The starting design is a 93-residue minibinder that lays three helices against small ribosomal subunit protein uS15, an RNA-binding component of the ribosome.

Target sequence: MSITAERKAEVIKTNAKKAGDTGSPEVQVAILSERIANLTEHFKTHSKDNHSRRGLLKLVSTRRSLLDYVKKKDEARYRALLEKHNIRR

Starting binder: SAEREEFYRRARRIVLHMAKLFRALKKLKGASPARKERLYERIQDLLVAAAEIYNEMDAKGWDFDEVADELYDKEDEILDEYDDDDDFDDLDQ

Co-folded model of the target and the binder:
């Protein structure tokens, strides 16, 4: 499931740490979380799409790796990201 | 070989978690708001568990995608082999 350019810009704006921030962990986690939610919604009607199944796993794997990186650098930022995106672990 | 056996063991666990996830997704239809919330929590937990194994395999240079389609074709057999009671069947309505 794709994310619109307008939605992506909104996600970047609301998660950027400063103006022009398009690549910080906060922005990347937010974009990944949006894609994960969209793809999970897709599976309500397309459960047999094996290509999308692999895509979902890769998105979640990438987000976890990024969260692990943030946790090593700044525990408070890590916990804020978990809370903001309702990530239980 | 022992390495090949471990590769398949981990890949089957990924497929098991994903198969349980898709069962939970099917149960969302008609579920109460409270049950939907618990189902989404279960789905997130299953995704995280699968992604953890995926990342561990990647760190070893093991490519799950190499066997993914084969194992997804066998997901019913994998579910039957683990014959565990899935606790999301016990969720409140």
């Amino acid at each position: 499931m794709s994310i619109t350019a307008e939605r992506k810009a909104e996600v970047i704006k609301t998660n950027a740490k400063k103006a022009g921030d398009t690549g910080s962990p906060e922005v990347q986690v937010a974009i990944l979380s949006e894609r994960i939610a969209n793809l999970t919604e897709h599976f309500k009607t397309h459960s047999k799409d094996n290509h999308s199944r692999r895509g979902l796993l890769k998105l979640v794997s990438t987000r976890r790796s990024l969260l692990d990186y943030v946790k090593k650098k700044d525990e408070a930022r890590y916990r804020a990201l978990l809370e903001k995106h309702n990530i239980r672990r | 070989s022992a390495e090949r056996e471990e590769f398949y063991r981990r890949a089957r666990r990924i497929v098991l978690h994903m198969a349980k996830l898709f069962r939970a997704l099917k149960k969302l239809k008609g579920a109460s708001p409270a049950r939907k919330e618990r189902l989404y929590e279960r789905i997130q937990d299953l995704l995280v568990a699968a992604a953890e194994i995926y990342n561990e395999m990647d760190a070893k240079g093991w490519d799950f995608d190499e066997v993914a389609d084969e194992l997804y074709d066998k997901e019913d057999e994998i579910l039957d082999e683990y014959d565990d009671d899935d606790d999301f069947d016990d969720l409140d309505q």

The structures here are computed, and every change in binding is a prediction rather than a measurement.

The binder's helix 2 runs across the target's L56, L57, V60 and S61, and its acidic side chains pair with the target's R88 and R89. Helix 3 brings more negative charge to the target's R53, R54 and K58, while helix 1 rests F22 against the target's F43 and R53. Each round edits the baseline, meaning the best binder so far.

Round 1 tries L25D+Y54W. L25, on helix 1, grazes the target's T40 and F43, while Y54, on helix 2, lies against its L57 and S61. Predicted affinity falls sharply, and no reliable model of the complex emerges. A charge in a greasy spot or an oversized ring could be responsible, but the pairing hides which.

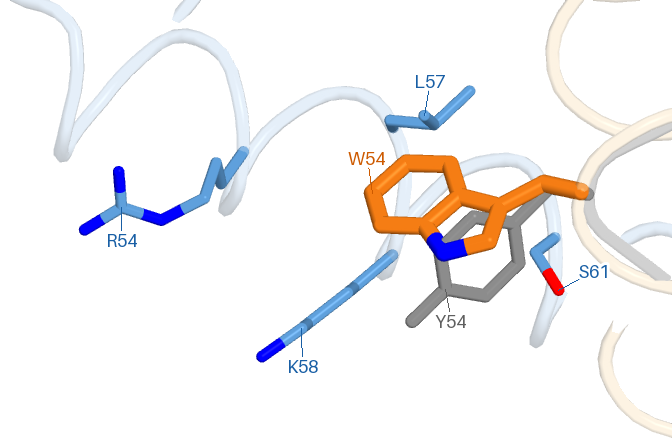
Y54W overlaid on the baseline pose near target R54, L57, K58 and S61, with the old side chain in gray, the new one in orange and target residues in blue. Dashes in these pictures mark polar contacts in a single prediction; the text counts only contacts that most of the models share.

Round 2 makes the edit N55H on helix 2, where the asparagine hydrogen-bonds to both the side chain and the backbone of the target's S61. It is predicted to be tolerated, without improving on the baseline. Histidine keeps a hydrogen bond to S61 and reaches the target's S65. Elsewhere, binder E52 gains a salt bridge to target R64 while binder E41 loses its bridge to target R88, so gains and losses may simply cancel.

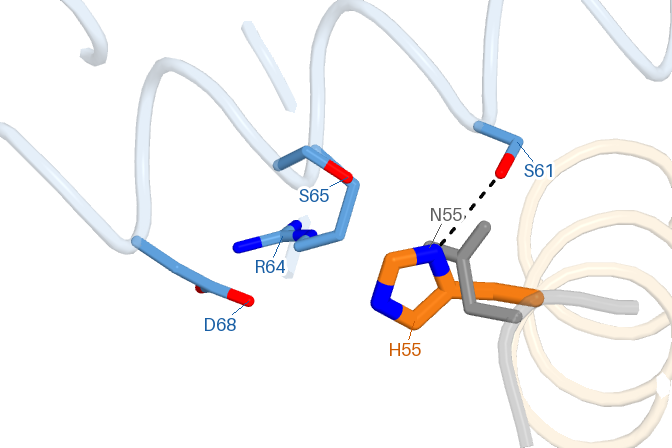
N55H beside target S61, R64, S65 and D68.

In round 3, A50Q lengthens a helix 2 alanine that only brushes the target's L57. The variant underperforms badly in silico and cannot be placed on the target with confidence. A residue with little contact can still matter, perhaps because there is no room for anything larger.

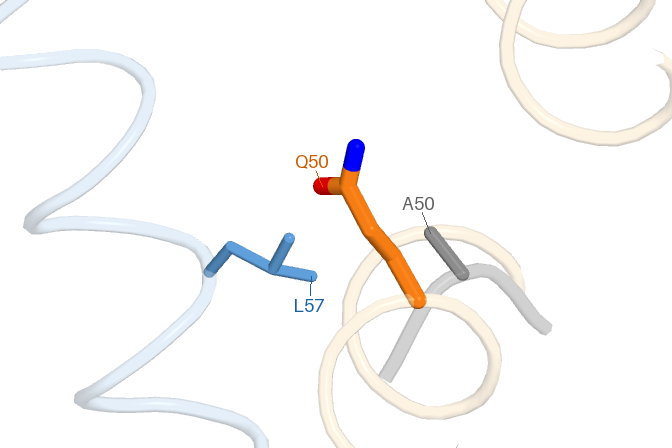
A50Q laid onto the baseline pose, next to target L57.

Round 4 combines Q44V+F64I. Q44, on helix 2, hydrogen-bonds to the target's backbone at N86 and R88, and F64, on helix 3, leans on its L57. The pair is predicted to be severely damaging, and the binding geometry becomes uncertain. Valine's side chain cannot make those hydrogen bonds, and isoleucine lacks the reach of a phenyl ring, so either edit could be costly.

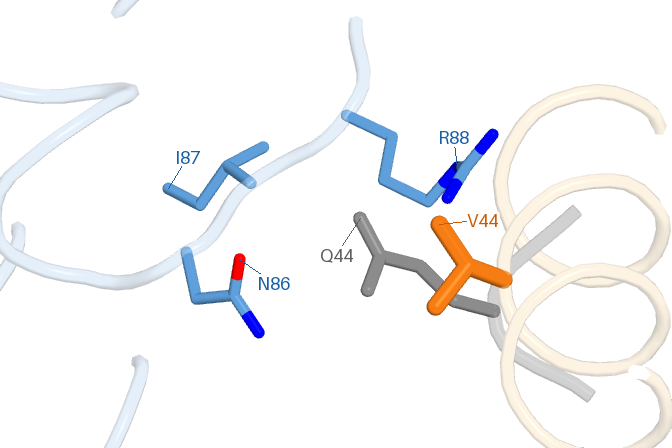
Q44V with target N86, I87 and R88.

Round 5 brings A51Q+Y54G to helix 2. A51 sits against the target's V60 and S61, close to where Y54 covers its L57 and S61. These edits are predicted to destabilize the complex greatly, and they leave no dependable pose. Glutamine may crowd a close fit, while glycine removes a packing surface and tends to weaken helices.

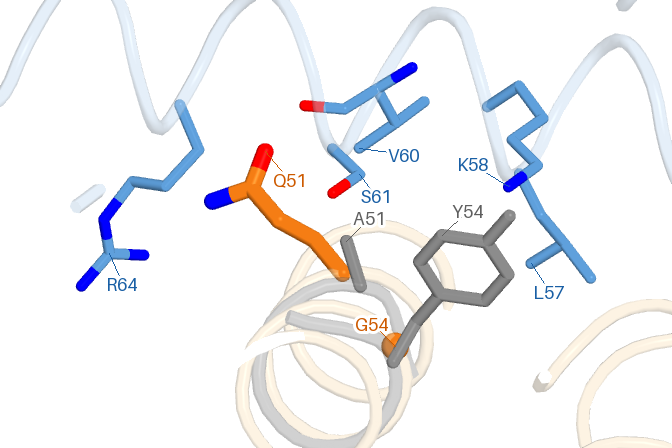
A51Q+Y54G facing target L57, K58, V60, S61 and R64.

Round 6 tests L47T, at a helix 2 leucine nestled against the target's L56 and V60. Predicted affinity holds about level, and the baseline stays. Threonine touches the same residues, while binder M18 picks up target R53 and some packing around target S61 is lost. Threonine's methyl group may preserve enough of the nonpolar contact.

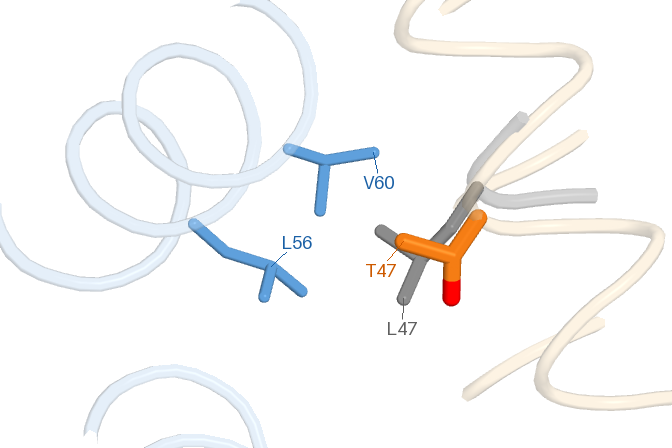
L47T against target L56 and V60.

Round 7 introduces A50Y, putting an aromatic ring where alanine skims the target's L57. Predicted affinity drops steeply, with no trustworthy structure to inspect. Tyrosine and glutamine differ in chemistry but are both much bigger than alanine, which points toward a size limit.

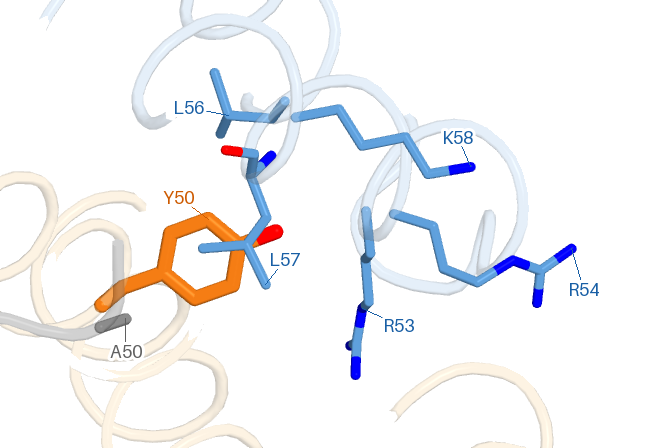
A50Y superimposed on the baseline pose among target R53, R54, L56, L57 and K58.

Round 8 tries K26E+A50L. K26, on helix 1, makes glancing contact with the target's S47, as A50 does with its L57. The combination is predicted to be very damaging, and its placement is unresolved. Bulk at binder position 50 is again a suspect, though this round cannot separate it from the charge reversal.

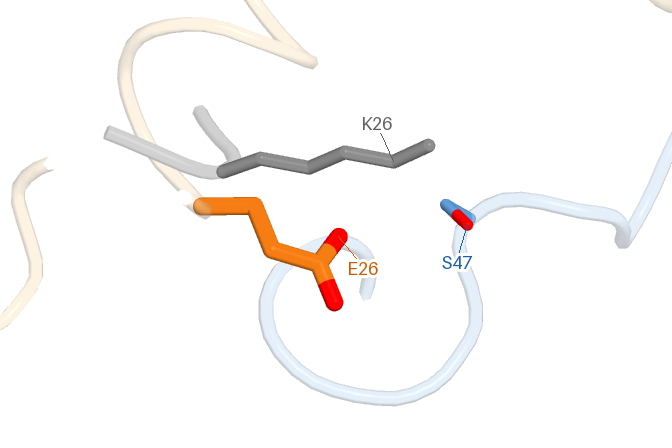
K26E laid onto the baseline pose near target S47.

In round 9, D45Y+D65Y replaces aspartates that form salt bridges, D45 on helix 2 with the target's R88 and D65 on helix 3 with its K58. The variant underperforms in silico, though less drastically than the earlier losers. Its contacts cannot be assigned reliably, but neutral tyrosines probably complement these positive side chains less well than acids do.

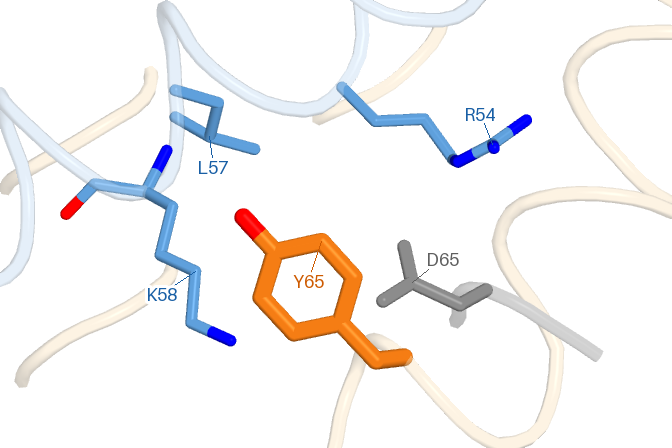
D65Y with target R54, L57 and K58.

Round 10 adds acids to helix 2 through V48E+Y54D. V48 rests on the target's R89, and Y54 on its L57 and S61. Predicted affinity falls a long way, and no convincing pose is found. Even a target this rich in arginine does not seem to welcome negative charge everywhere, perhaps because these positions supply nonpolar packing.

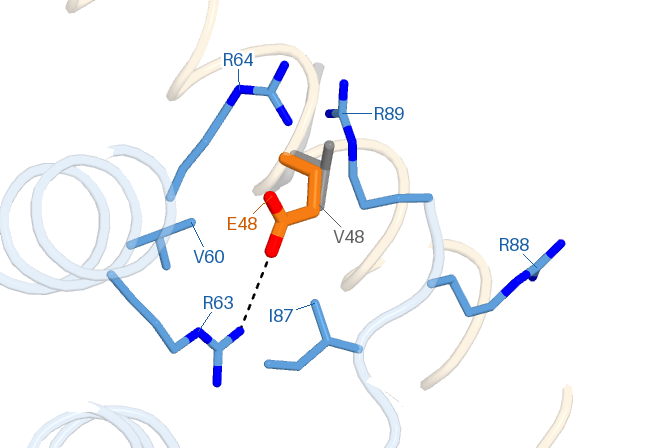
V48E among target V60, R63, R64, I87, R88 and R89.

Round 11 takes A50L alone, at the alanine on the fringe of the target's L57. It is predicted to destabilize the complex severely, again without a credible pose. A50L is therefore enough to account for round 8, and the effect of K26E remains unknown. With polar, aromatic and aliphatic replacements all faring poorly, crowding is the likeliest cause, either at the interface or within the binder.

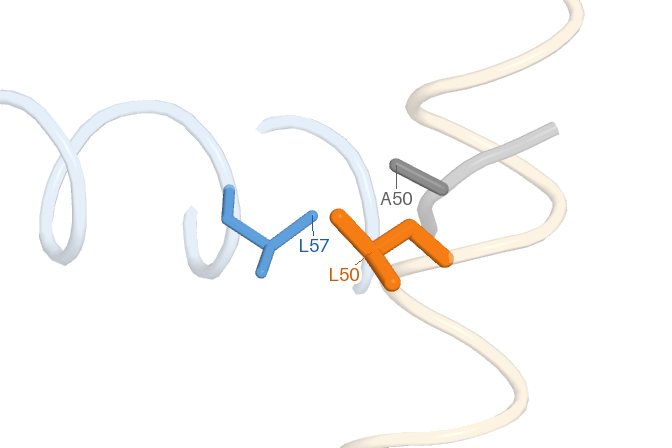
A50L overlaid on the baseline pose beside target L57.

Round 12 turns to L28D, on helix 1, where leucine lightly touches the target's K44. The edit is predicted to be highly damaging. An acid near a lysine looks attractive, but there is no reliable pose to examine, and such a faint original contact does not explain the loss. The leucine may help hold the binder's own fold together.

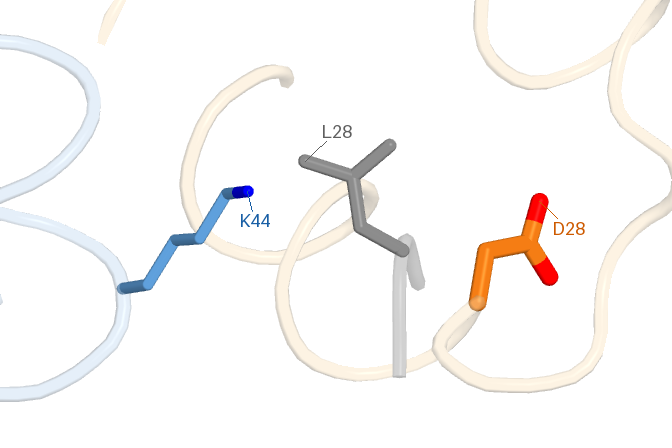
L28D placed on the baseline pose near target K44.

Round 13 edits helix 3 with D65E+E75L. D65 pairs with the target's K58, and E75 with its R53. Predicted affinity plunges, leaving the bound arrangement in doubt. E75L removes a charge whereas D65E keeps one, which makes E75L the more natural suspect, although the longer acid could also fit poorly.

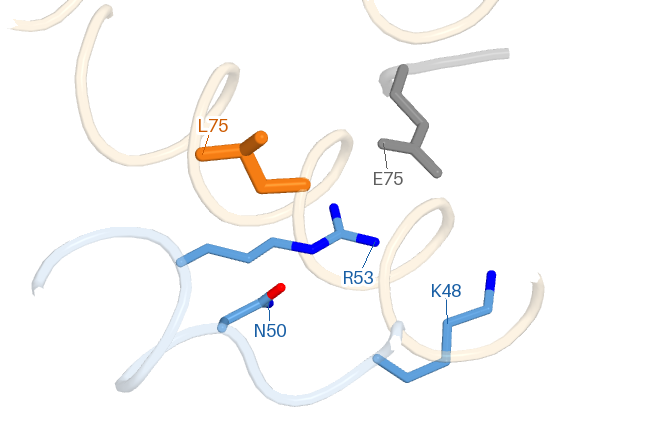
E75L superimposed on the baseline pose with target K48, N50 and R53.

Round 14 tests D69N+E75L, neutralizing the helix 3 acids that pair with the target's R54 and R53, respectively. This variant underperforms by a wide margin in silico and has no well-defined pose. The result suggests that charge matching along this helix matters, but E75L is in company both times and cannot take the blame alone.

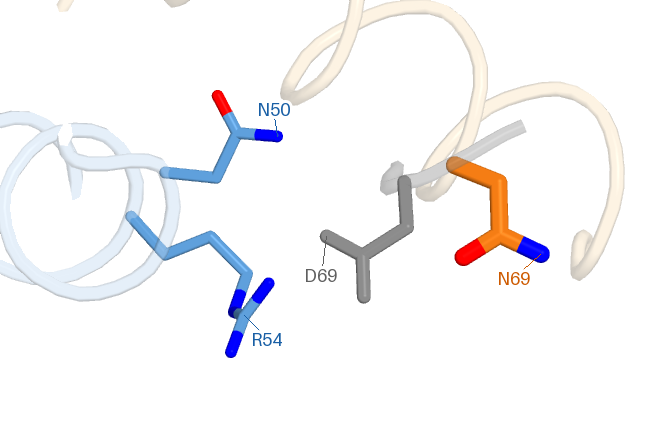
D69N laid onto the baseline pose beside target N50 and R54.

Round 15 swaps leucines for their isomer in L25I+L47I. L25 just reaches the target's T40 and F43, and L47 lies on its L56 and V60. The pair is predicted to be tolerated, with no clear gain, so neither edit is kept. I25 settles against the target's T40, F43 and K44, I47 keeps the leucine's partners, and binder M18 meets target L57. Preserving size and greasiness seems safe here, though extra contacts do not guarantee better predicted binding.

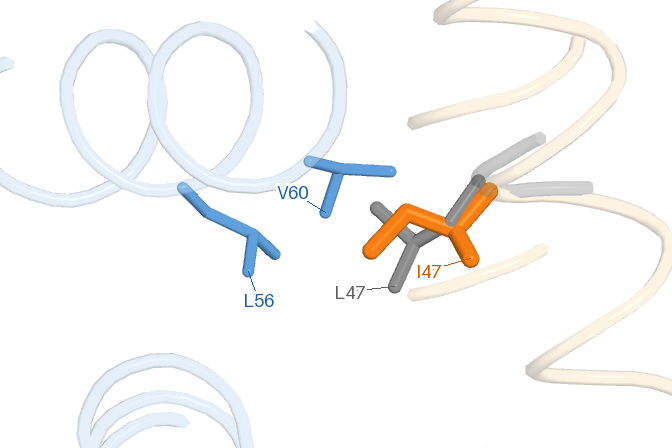
L47I next to target L56 and V60.

Round 16 makes the edit Y72W on helix 3, where tyrosine lies against the target's N50 and R53. Predicted affinity rises sharply, and this variant becomes the baseline. Tryptophan keeps those contacts and extends to the target's R54, which binder A68 no longer touches. Binder D69 gains a hydrogen bond to target N50, while binder M18 and F22 reach target R53 and S47, respectively. The larger ring probably suits this spot because arginines offer long stems and flat, charged tips that sit well against an aromatic face.

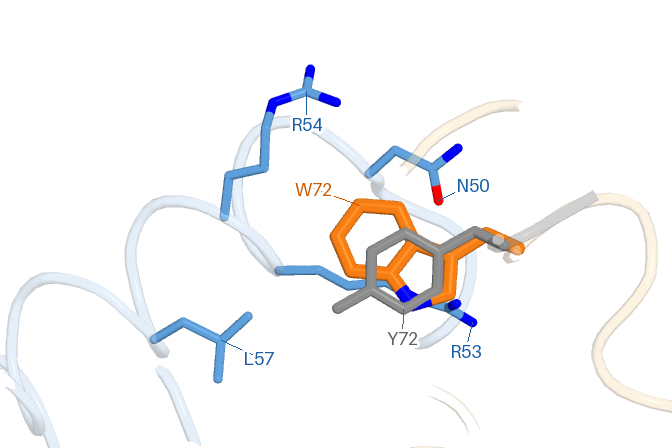
Y72W among target N50, R53, R54 and L57.

Round 17 applies L25I+N55L to the baseline carrying W72, in which L25 contacts the target's F43 and N55 rests on its S61. The combination is predicted to be advantageous, and both edits join the baseline. I25 spans the target's T40, F43 and K44, and L55 covers its S61 and R64. Binder Q44 trades its hydrogen bonds with the target's backbone for one to target R63, and binder Y40 loses its bond to target K44. Broader nonpolar packing may explain the gain, but neither edit is tested alone.

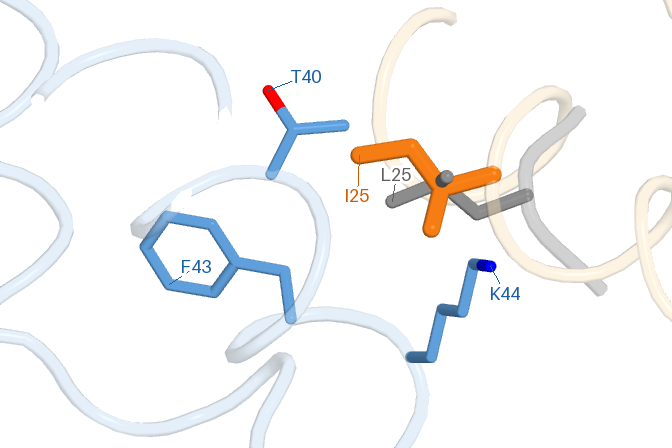
L25I against target T40, F43 and K44.

Round 18 tries Y40W+Y54R on helix 2. Y40 now only grazes the target's K44, while Y54 still covers its L57 and S61. Predicted affinity falls heavily, so the baseline stands. W40 meets the target's F43 and K44, and the new arginine keeps the tyrosine's partners while hydrogen-bonding to S61. However, binder I14, M18 and I25 lose contact with target L57, R53 and T40, respectively. Looser helix 1 packing, or a positive charge near the target's K58, may outweigh the additions.

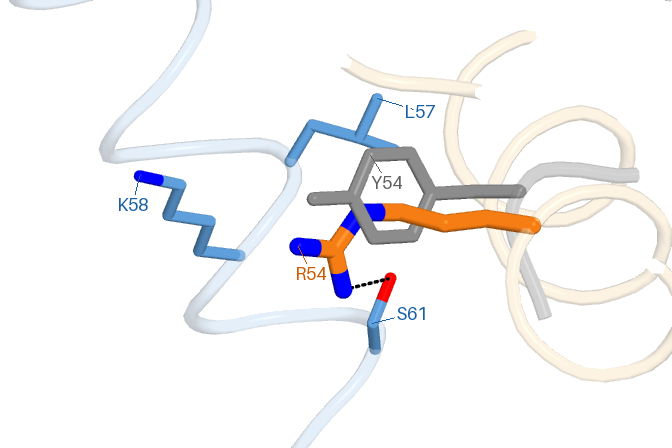
Y54R with target L57, K58 and S61.

The best design overall comes from round 17 and carries L25I+N55L+Y72W. It far outperforms the starting binder in silico, and its interface is modelled with confidence.

Final binder: SAEREEFYRRARRIVLHMAKLFRAIKKLKGASPARKERLYERIQDLLVAAAEIYLEMDAKGWDFDEVADELWDKEDEILDEYDDDDDFDDLDQ

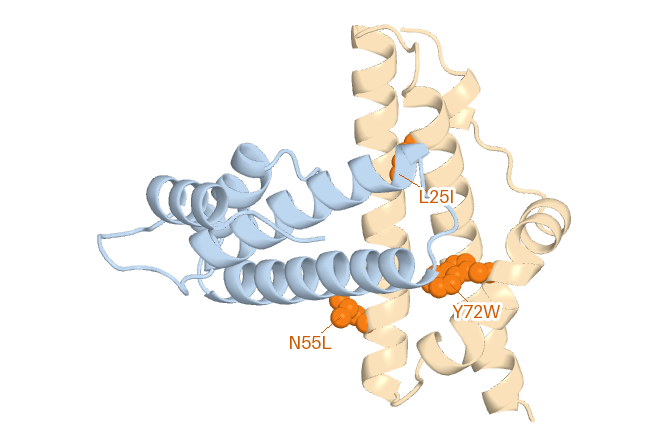
The whole final complex, with the target in pale blue, the binder in pale orange and the side chains changed by L25I+N55L+Y72W as orange spheres.

Against uS15, the predictions favor a nonpolar center bordered by acids. The binder's I14, M18, Y54 and F64 gather around the target's L57, binder L47 covers target L56 and V60, and the small binder A51 fits against target V60 and S61. On one side, binder E41 and D45 pair with target R88, with D45 also reaching R89. On the other, binder D65, D69 and E75 meet the target's K48, R53, R54 and K58. The binder's Q44 adds a hydrogen bond to target R63.

The clearest predicted gain is tryptophan at binder position 72, against the target's N50, R53 and R54. Isoleucine at binder position 25 and leucine at 55 are favored as a pair, and position 47 accepts threonine or isoleucine without evident benefit. The firmest predicted warnings are against enlarging the binder's A50 or putting aspartate at L28, however slight their contact with the target. Evidence from paired edits also favors keeping the binder's Y54, Q44, F64 and salt-bridging acids, and keeping charge away from its positions 25 and 48.